# Minibinder mutations at the surface of an excisionase

The surface covered by this 79-residue minibinder was a largely helical patch of an excisionase from Pseudomonadota, where leucines and threonines lay among charged side chains.

Target sequence: MKNDYSIKNEVPAQSTLLSTRYVRLKLFSELTGYSVKALQRKIEDGIWREGQEYLRGPDGRILVDVLGYDKWVQS

Starting binder: DEDDDDDERLIIAILRELRRRFGFRFFRQFPPSEILYKLYLVVRQPDPEAAARRLFRAARESPAAFRAFQRELERELAQ

The predicted pose of the binder on its target:
């Protein structure tokens, strides 16, 4: 008999998915020490590419892909 | 969306305090995703300010203590 519908209170996993991979440019600047201008130049100059190091959000703002950044640093 | 913005503002405040206390040398020891995950755990605690103070104490003690503190935060949220 299957009656195991208990709900575990594992809130951190959902917050992690929303917040640890895709971060707004300002937060990434605070996290790494790059200025916002320096990050914008990497995007404008084609050093970072959409779908690799960043995405554009629904409001048109940049979201940095922290995993894409890690790959870029190692390349 | 508004709730995520409040969490982000608090995360930025904690990041600025970490930077003020320990400099960017501290951040170079850890991947950005690891630091960020810990801060999301902190802001989800019942008392985020107290959790942040505990995080700062762990960071002052050692890089190993800072890494280990994550497990304490996870346990407290899981019960």
């Amino acid at each position: 008999m299957k009656n195991d519908y208990s709900i575990k209170n594992e809130v951190p996993a959902q917050s992690t998915l929303l917040s640890t991979r895709y971060v707004r440019l300002k937060l990434f600047s605070e996290l790494t020490g790059y200025s916002v201008k320096a990050l914008q130049r990497k995007i404008e100059d084609g050093i970072w590419r959409e779908g690799q190091e960043y995405l554009r959000g629904p409001d048109g703002r940049i979201l940095v892909d922290v995993l894409g950044y890690d790959k870029w640093v190692q390349s | 969306d508004e709730d995520d913005d409040d969490d982000e503002r608090l995360i930025i405040a904690i990041l600025r305090e970490l930077r003020r206390r320990f400099g960017f040398r501290f951040f170079r020891q850890f991947p950005p995703s690891e630091i960020l995950y810990k801060l999301y755990l902190v802001v989800r605690q019942p008392d985020p300010e107290a959790a942040a103070r505990r995080l700062f104490r762990a960071a002052r003690e050692s890089p190993a203590a800072f890494r280990a503190f994550q497990r304490e935060l996870e346990r407290e949220l899981a019960q």

All structures and effects were computed, by comparing predicted interfaces, and none was measured. Each trial mutated the running best binder, and its mutations were carried forward only where stated.

## Helices 1 and 3 around target Leu31

Trial 1 made p.Leu36Arg + p.Leu77Ile + p.Gln79Asn. Binder Leu36, in helix 3, rested on target Thr20, while the other two lacked steady contacts. Introduced into the binder, these mutations left predicted affinity about the same. The pose shifted and Arg36 lay against target Thr20, Leu27 and Leu31, so its hydrocarbon stem may have stood in for leucine.

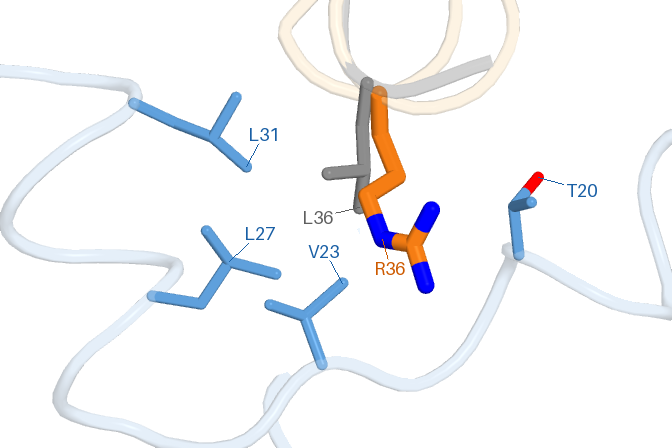
Binder p.Leu36Arg near target Thr20, Leu27 and Leu31, with the old binder laid onto the new pose (old side chain gray, new orange, target residues blue). Each close-up shows one of several predicted models, with close polar atoms joined by dashes; only those that persist from model to model count as bonds in the text.

Trial 2 tried p.Leu15Lys + p.Pro32Asp. Binder Leu15 (helix 1) and Pro32 (helix 3) both touched target Leu31, and the proline also met target Tyr69. Versus the running best, this variant was predicted to be the weaker binder. No reliable pose emerged, though placing charges against a nonpolar patch was a plausible cause.

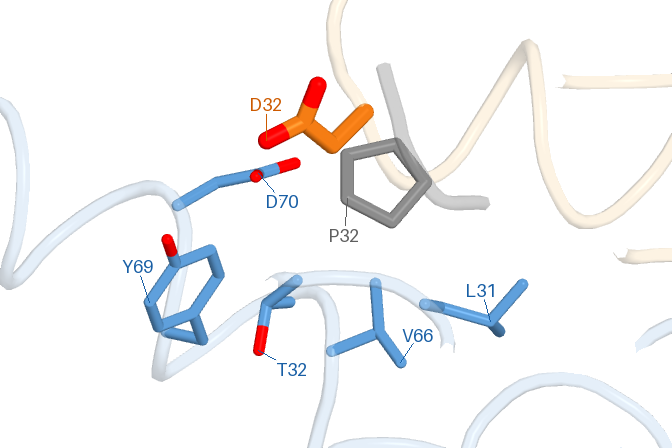
Binder p.Pro32Asp with target Leu31, Tyr69 and Asp70.

Trial 3 paired p.Asp3Ile + p.Leu15Ile. Binder Asp3, in the N-terminal loop, had no stable partner, and Leu15 sat on target Leu31. Compared with the running best, this binder showed a large gain in predicted affinity, and both mutations were kept. In a shifted pose, Ile3 reached target Thr20, Ile15 covered target Glu30 and Leu31, and binder Leu36 also met that leucine. Added nonpolar burial probably helped, but neither mutation was tested alone.

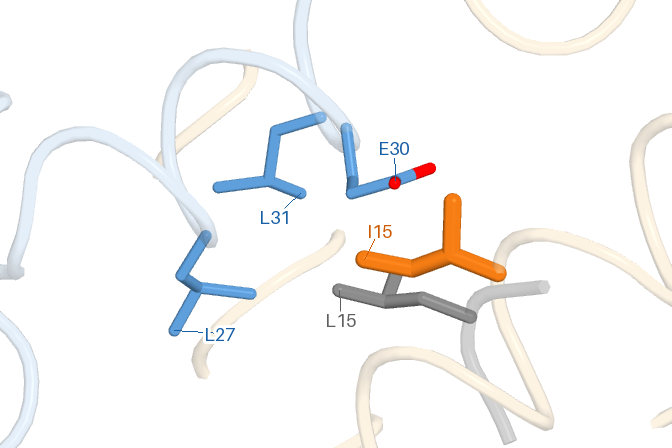
Binder p.Leu15Ile with target Leu27, Glu30 and Leu31.

Trial 4 combined p.Glu8Gln + p.Leu36Asn + p.Tyr40Asn. Binder Glu8, in helix 1, formed a salt bridge with target Arg24 and touched Leu27. From helix 3, Leu36 covered target Thr20, Leu27 and Leu31, and Tyr40 covered target Thr16, Ser19 and Thr20. Relative to the running best, modelled binding deteriorated. Gln8 hydrogen-bonded to target Arg24 and Asn36 to the target Thr20 backbone, but both left Leu27, and Asn40 retained only target Thr20. The new bonds apparently could not repay the lost packing.

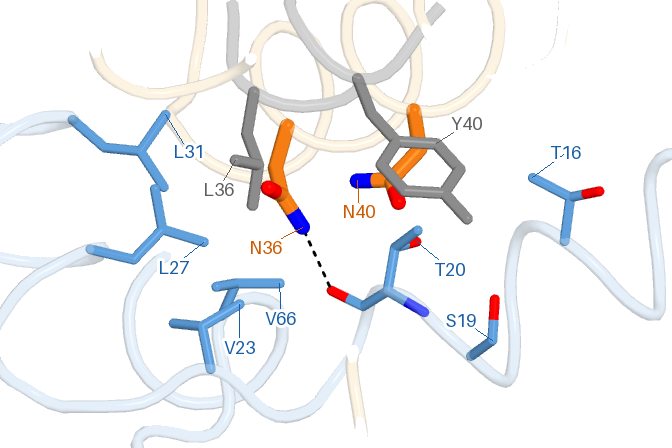
Binder p.Leu36Asn + p.Tyr40Asn with target Thr16, Thr20, Leu27 and Leu31.

Trial 5 made p.Ile15His + p.Pro32Asn. Binder Ile15 lay on target Glu30 and Leu31, and Pro32 on target Thr32 and Tyr69. Once introduced, the pair compromised computed affinity. His15 kept its neighbors and added a hydrogen bond to target Glu30, but Asn32 only grazed the target and binder Ile35 lost target Leu31. Polar groups again seemed poorly suited to this patch.

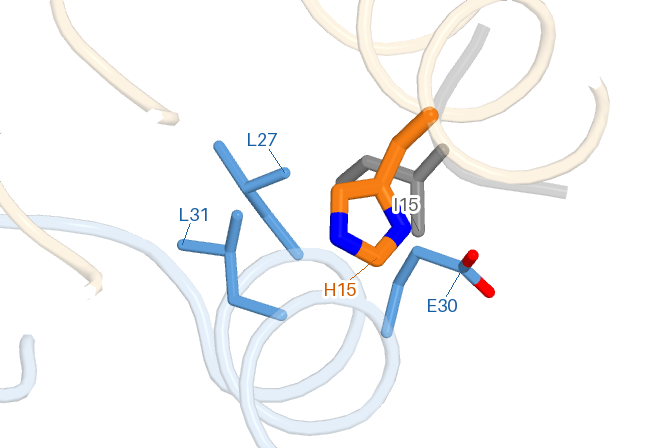
Binder p.Ile15His with target Leu27, Glu30 and Leu31.

## The N-terminal loop and the middle of helix 3

Trial 6 tried p.Asp1Ser + p.Glu2Leu, at binder loop residues that only brushed target Ser19. Versus the running best, the variant was predicted to be the stronger binder, and it was carried forward. Ser1 remained peripheral, whereas Leu2 settled against target Tyr22 and Leu63. That new hydrophobic contact was the likelier cause, although removing negative charge may also have contributed.

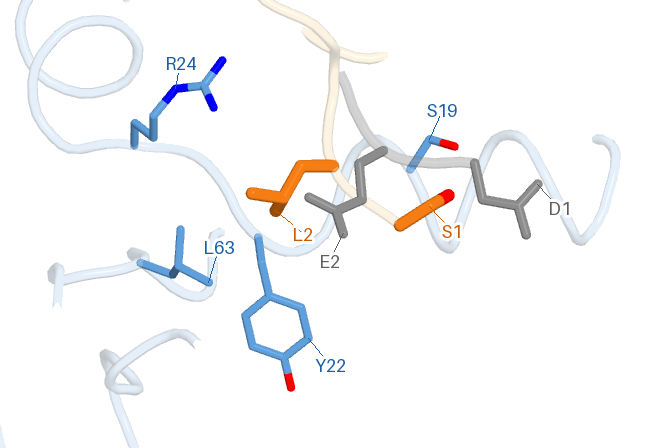
Binder p.Asp1Ser + p.Glu2Leu near target Ser19, Tyr22 and Leu63, with the old binder laid onto the new pose.

Trial 7 paired p.Leu36Trp + p.Tyr37Phe in helix 3. Binder Leu36 touched target Thr20 and Leu31, and Tyr37 touched target Thr16. In comparison to the running best, this binder lost predicted affinity. Trp36 spread over target Val23, Leu27, Leu31 and Val66, and Phe37 met target Leu17, Val66 and Leu67. However, the pose moved and binder Leu2 and Ile3 lost their packing, suggesting that bulk here came at the loop's expense.

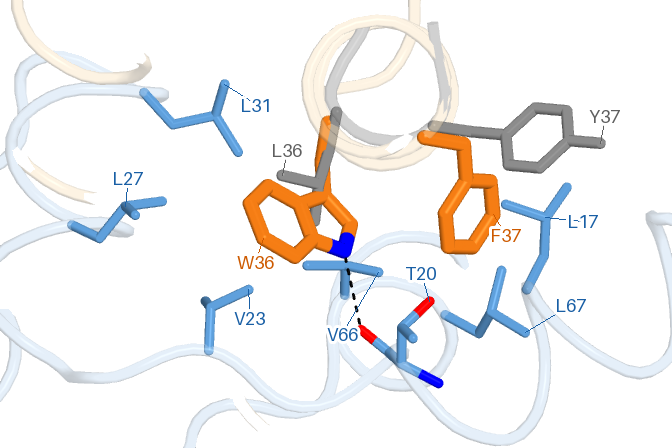
Binder p.Leu36Trp + p.Tyr37Phe with target Leu17, Thr20, Leu31 and Val66.

## Along target Arg24 to Leu31

Trial 8 made p.Glu8Gln + p.Phe66Met. Binder Glu8 paired with target Arg24 and leaned on Leu27, while Phe66, in binder helix 5, had no lasting contact. Relative to the running best, predicted binding persisted essentially unchanged. Gln8 hydrogen-bonded to target Arg24 and still reached Leu27, so the charge appeared dispensable. This pointed toward the asparagines as the trouble in trial 4.

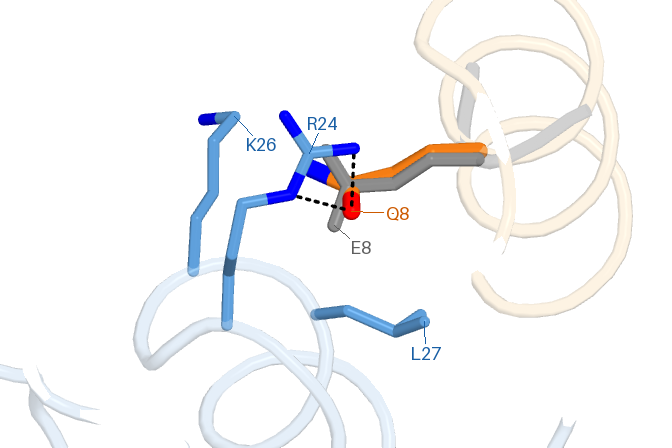
Binder p.Glu8Gln with target Arg24, Lys26 and Leu27.

Trial 9 tried p.Phe27Ile + p.Ala68Gly. Binder Phe27 (helix 2) skimmed target Leu31, and binder Ala68 (helix 5) had no regular partner. Placed in the binder, these mutations conserved the expected affinity. Ile27 was equally marginal. Binder Phe24 and Leu36 gained contacts while Pro32 and Ser33 lost some, perhaps an even trade.

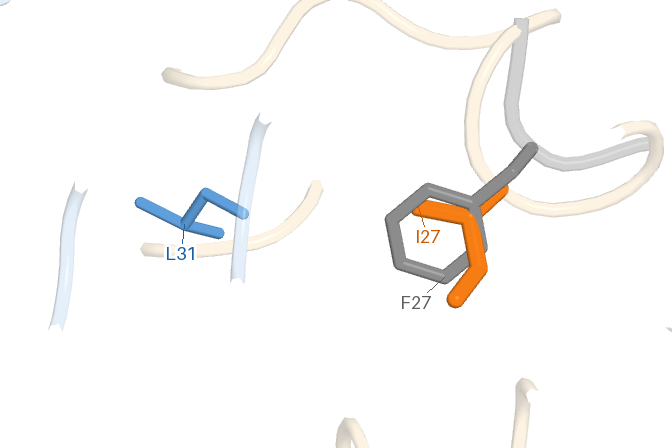
Binder p.Phe27Ile with target Leu31.

Trial 10 combined p.Asp4Pro + p.Ile12Val + p.Arg16Lys. Binder loop residue Asp4 had no steady contact. In helix 1, Ile12 lay across target Lys26, Leu27 and Glu30, and Arg16 formed a salt bridge with that glutamate, close to the like-charged lysine. Against the running best, the variant was modelled as the weaker binder. Val12 retained only target Glu30, which Lys16 scarcely reached. Shorter side chains probably loosened this edge, though the proline could also have mattered.

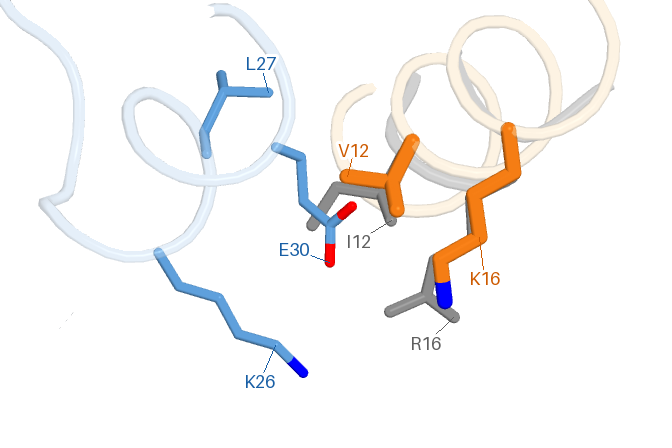
Binder p.Ile12Val + p.Arg16Lys with target Lys26, Leu27 and Glu30.

## The start of helix 3 and the ends of helix 1

Trial 11 made p.Phe30His + p.Pro32Ala + p.Gln70Arg. Binder Pro32 sat on target Leu31, Thr32 and Tyr69, while binder Phe30 (loop) and Gln70 (helix 5) made no consistent contact. Compared with the running best, this binder gained computed affinity, and all three mutations were kept. His30 and Arg70 stayed unengaged. Ala32 still touched target Leu31 and Tyr69, and the binder backbone at Ala32 and Ser33 now hydrogen-bonded to target Asp70. Proline lacks an amide hydrogen, so replacing it plausibly let that carboxylate cap the start of the helix.

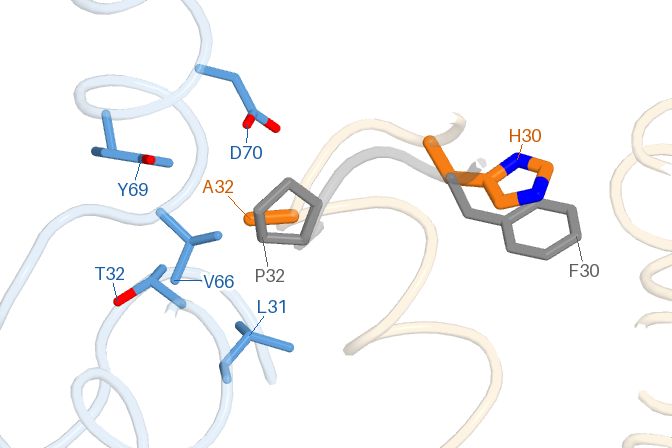
Binder p.Phe30His + p.Pro32Ala with target Leu31, Tyr69 and Asp70.

Trial 12 paired p.Asp5Glu + p.Phe69Leu. Binder Asp5 (helix 1) formed a salt bridge with target Arg24, and binder Phe69 (helix 5) had no stable partner. Relative to the running best, modelled binding held about level. Glu5 hardly met the arginine, suggesting that this bridge contributed little.

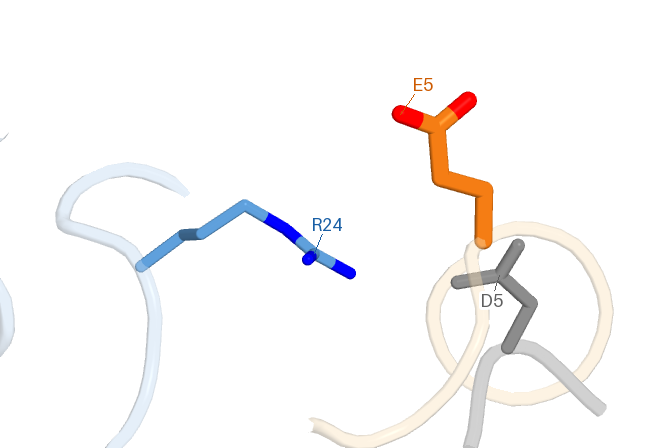
Binder p.Asp5Glu with target Arg24.

Trial 13 tried p.Glu8Asp + p.Arg19Lys in helix 1. Binder Glu8 engaged target Arg24 and Leu27, and Arg19 hydrogen-bonded to the backbone of target Glu30. Introduced together, they severely compromised predicted affinity. Lys19 kept that bond and added a salt bridge. Asp8 kept its bridge but lost target Leu27, and binder Leu2, Ile3 and Tyr40 also lost packing. Since glutamine had been tolerated, reach at position 8 may have mattered more than charge, although the lysine's effect was not separated.

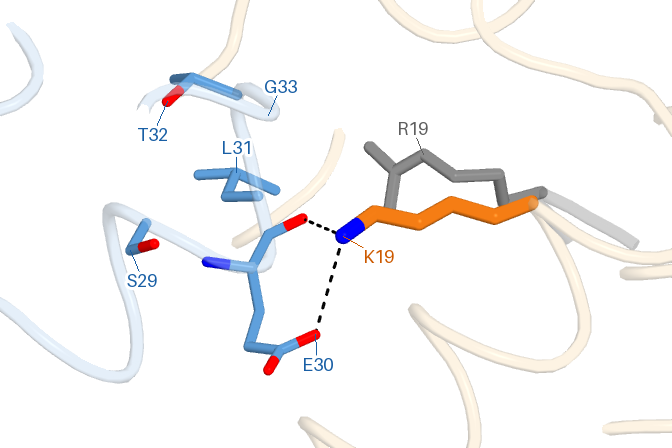
Binder p.Arg19Lys with target Ser29 through Gly33.

## Helix 3 and its neighbors

Trial 14 combined p.Ala32Ile + p.Leu36Ala + p.Arg60Ala. Binder Ala32 contacted target Leu31, Tyr69 and Asp70, Leu36 covered target Thr20 and Leu31, and binder Arg60 (helix 4) had no lasting contact. Versus the running best, the variant was expected to bind more weakly. Ile32 added target Phe28 and Thr32 but lost the backbone bond to Asp70, while Ala36 nearly lost touch with the target. Either loss could have explained the result.

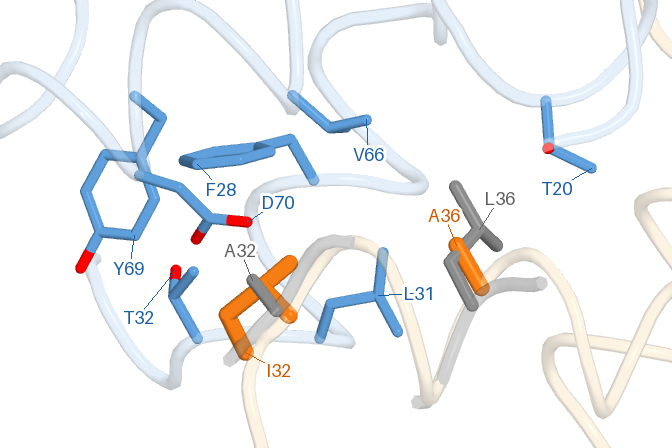
Binder p.Ala32Ile + p.Leu36Ala with target Thr20, Phe28, Leu31, Tyr69 and Asp70.

Trial 15 made p.Pro31Asn + p.Ser33Asn. Binder loop residue Pro31 brushed target Asp70, which binder Ser33 held through backbone and side-chain hydrogen bonds. In comparison to the running best, this binder showed a loss of modelled affinity. Asn31 had no steady contact, and Asn33 touched target Leu67 and bonded to Asp70, but no longer through its backbone. A disturbed helix start was a possible cause.

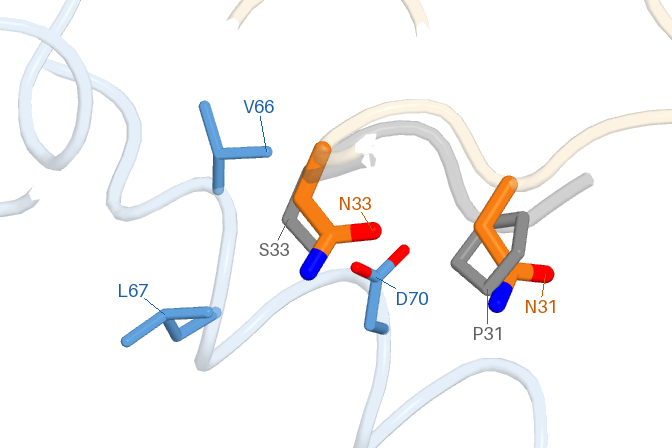
Binder p.Pro31Asn + p.Ser33Asn with target Val66, Leu67 and Asp70.

Trial 16 paired p.Ser33Tyr + p.Tyr37Asn. Binder Ser33 bonded to target Asp70, and Tyr37 rested on target Thr16 and Leu17. Relative to the running best, predicted binding stayed much the same. Tyr33 kept the backbone bond, hydrogen-bonded to the target Leu17 backbone and lay against target Thr20, Arg21, Val66 and Leu67. Asn37 touched target Leu17 and bonded to Thr20. These additions may have offset the lost serine bond and aromatic packing.

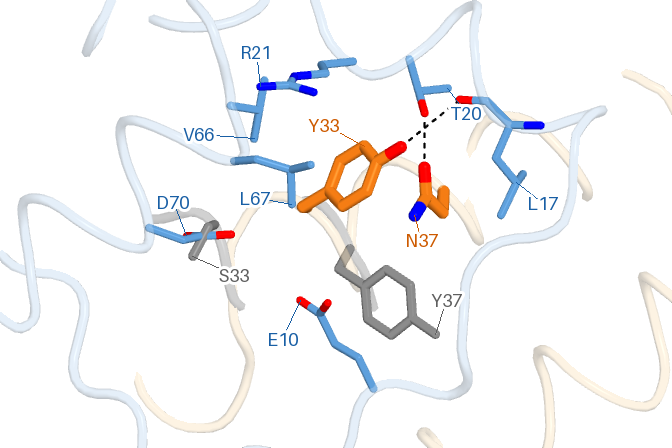
Binder p.Ser33Tyr + p.Tyr37Asn with target Leu17, Thr20, Val66, Leu67 and Asp70.

Trial 17 tried p.Ile12Lys + p.Leu36Ala + p.Tyr37Ala. Binder Ile12 covered target Lys26, Leu27 and Glu30, Leu36 covered target Thr20 and Leu31, and Tyr37 covered target Thr16 and Leu17. Built into the binder, the set sharply reduced computed affinity. Lys12 retained only target Leu27, both alanines made glancing contact, and binder Leu2, Ile3 and Asp5 lost interactions. Thinning the packing of both helices at once probably did the damage.

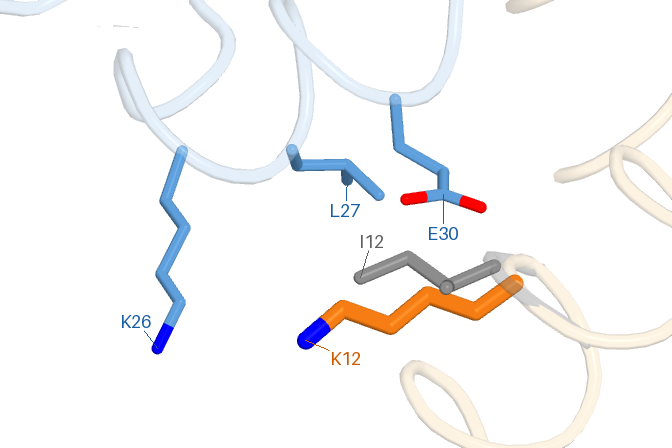
Binder p.Ile12Lys with target Lys26, Leu27 and Glu30.

Trial 18 made p.Phe27Ile + p.Tyr37Thr. Binder Phe27 grazed target Leu31, and Tyr37 lay on target Thr16 and Leu17. Versus the running best, the variant was predicted to bind about equally well. Ile27 stayed marginal, Thr37 touched target Pro12, and binder Phe24 picked up target Thr32 and Gly33. The ring at position 37 thus seemed replaceable, making positions 12 and 36 the stronger suspects in trial 17.

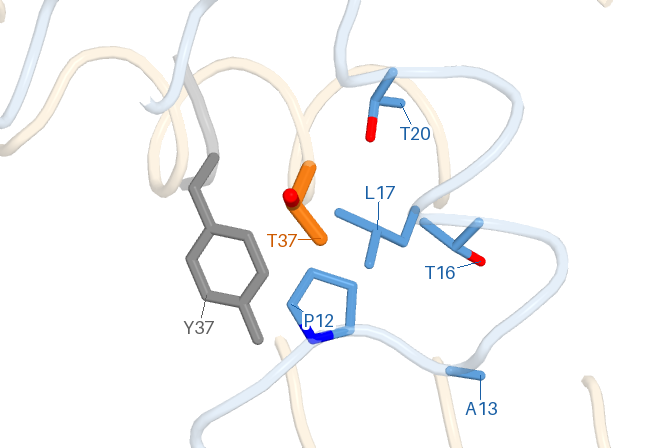
Binder p.Tyr37Thr with target Pro12, Thr16 and Leu17.

## The whole interface

The best design came from trial 11 and was predicted to bind far better than the start. It carried p.Asp1Ser + p.Glu2Leu + p.Asp3Ile + p.Leu15Ile + p.Phe30His + p.Pro32Ala + p.Gln70Arg.

Final binder: SLIDDDDERLIIAIIRELRRRFGFRFFRQHPASEILYKLYLVVRQPDPEAAARRLFRAARESPAAFRAFRRELERELAQ

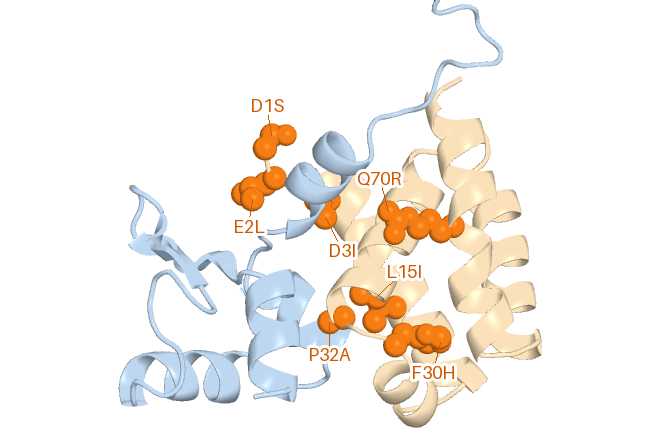
The final complex, with the target pale blue, the binder pale orange and side chains that differ from the start as orange spheres.

Because mutations always came in groups, preferences at single positions remained inferences. The predictions favored aliphatic side chains at binder positions 12, 15 and 36, alongside Ile35, over the target surface around Thr20, Leu27 and Leu31. They also favored hydrophobic residues at binder positions 2 and 3, extending coverage to target Tyr22 and Leu63. Around that core, they preferred glutamate or glutamine at position 8, long enough to reach both target Arg24 and Leu27, and alanine at position 32, with the backbone there and at 33 bonded to target Asp70. Binder Arg16 and Arg19 held target Glu30, and binder Tyr40 covered target Thr16, Ser19 and Thr20.

Binder positions 5, 27 and 37 tolerated some change. The predictions argued against polar or charged residues at 15 and 32, shorter side chains at 8, 12 and 40, and lysine at 12, 16 or 19. At position 36, arginine was tolerated, but designs with alanine, asparagine or bulky tryptophan were all predicted to bind less well.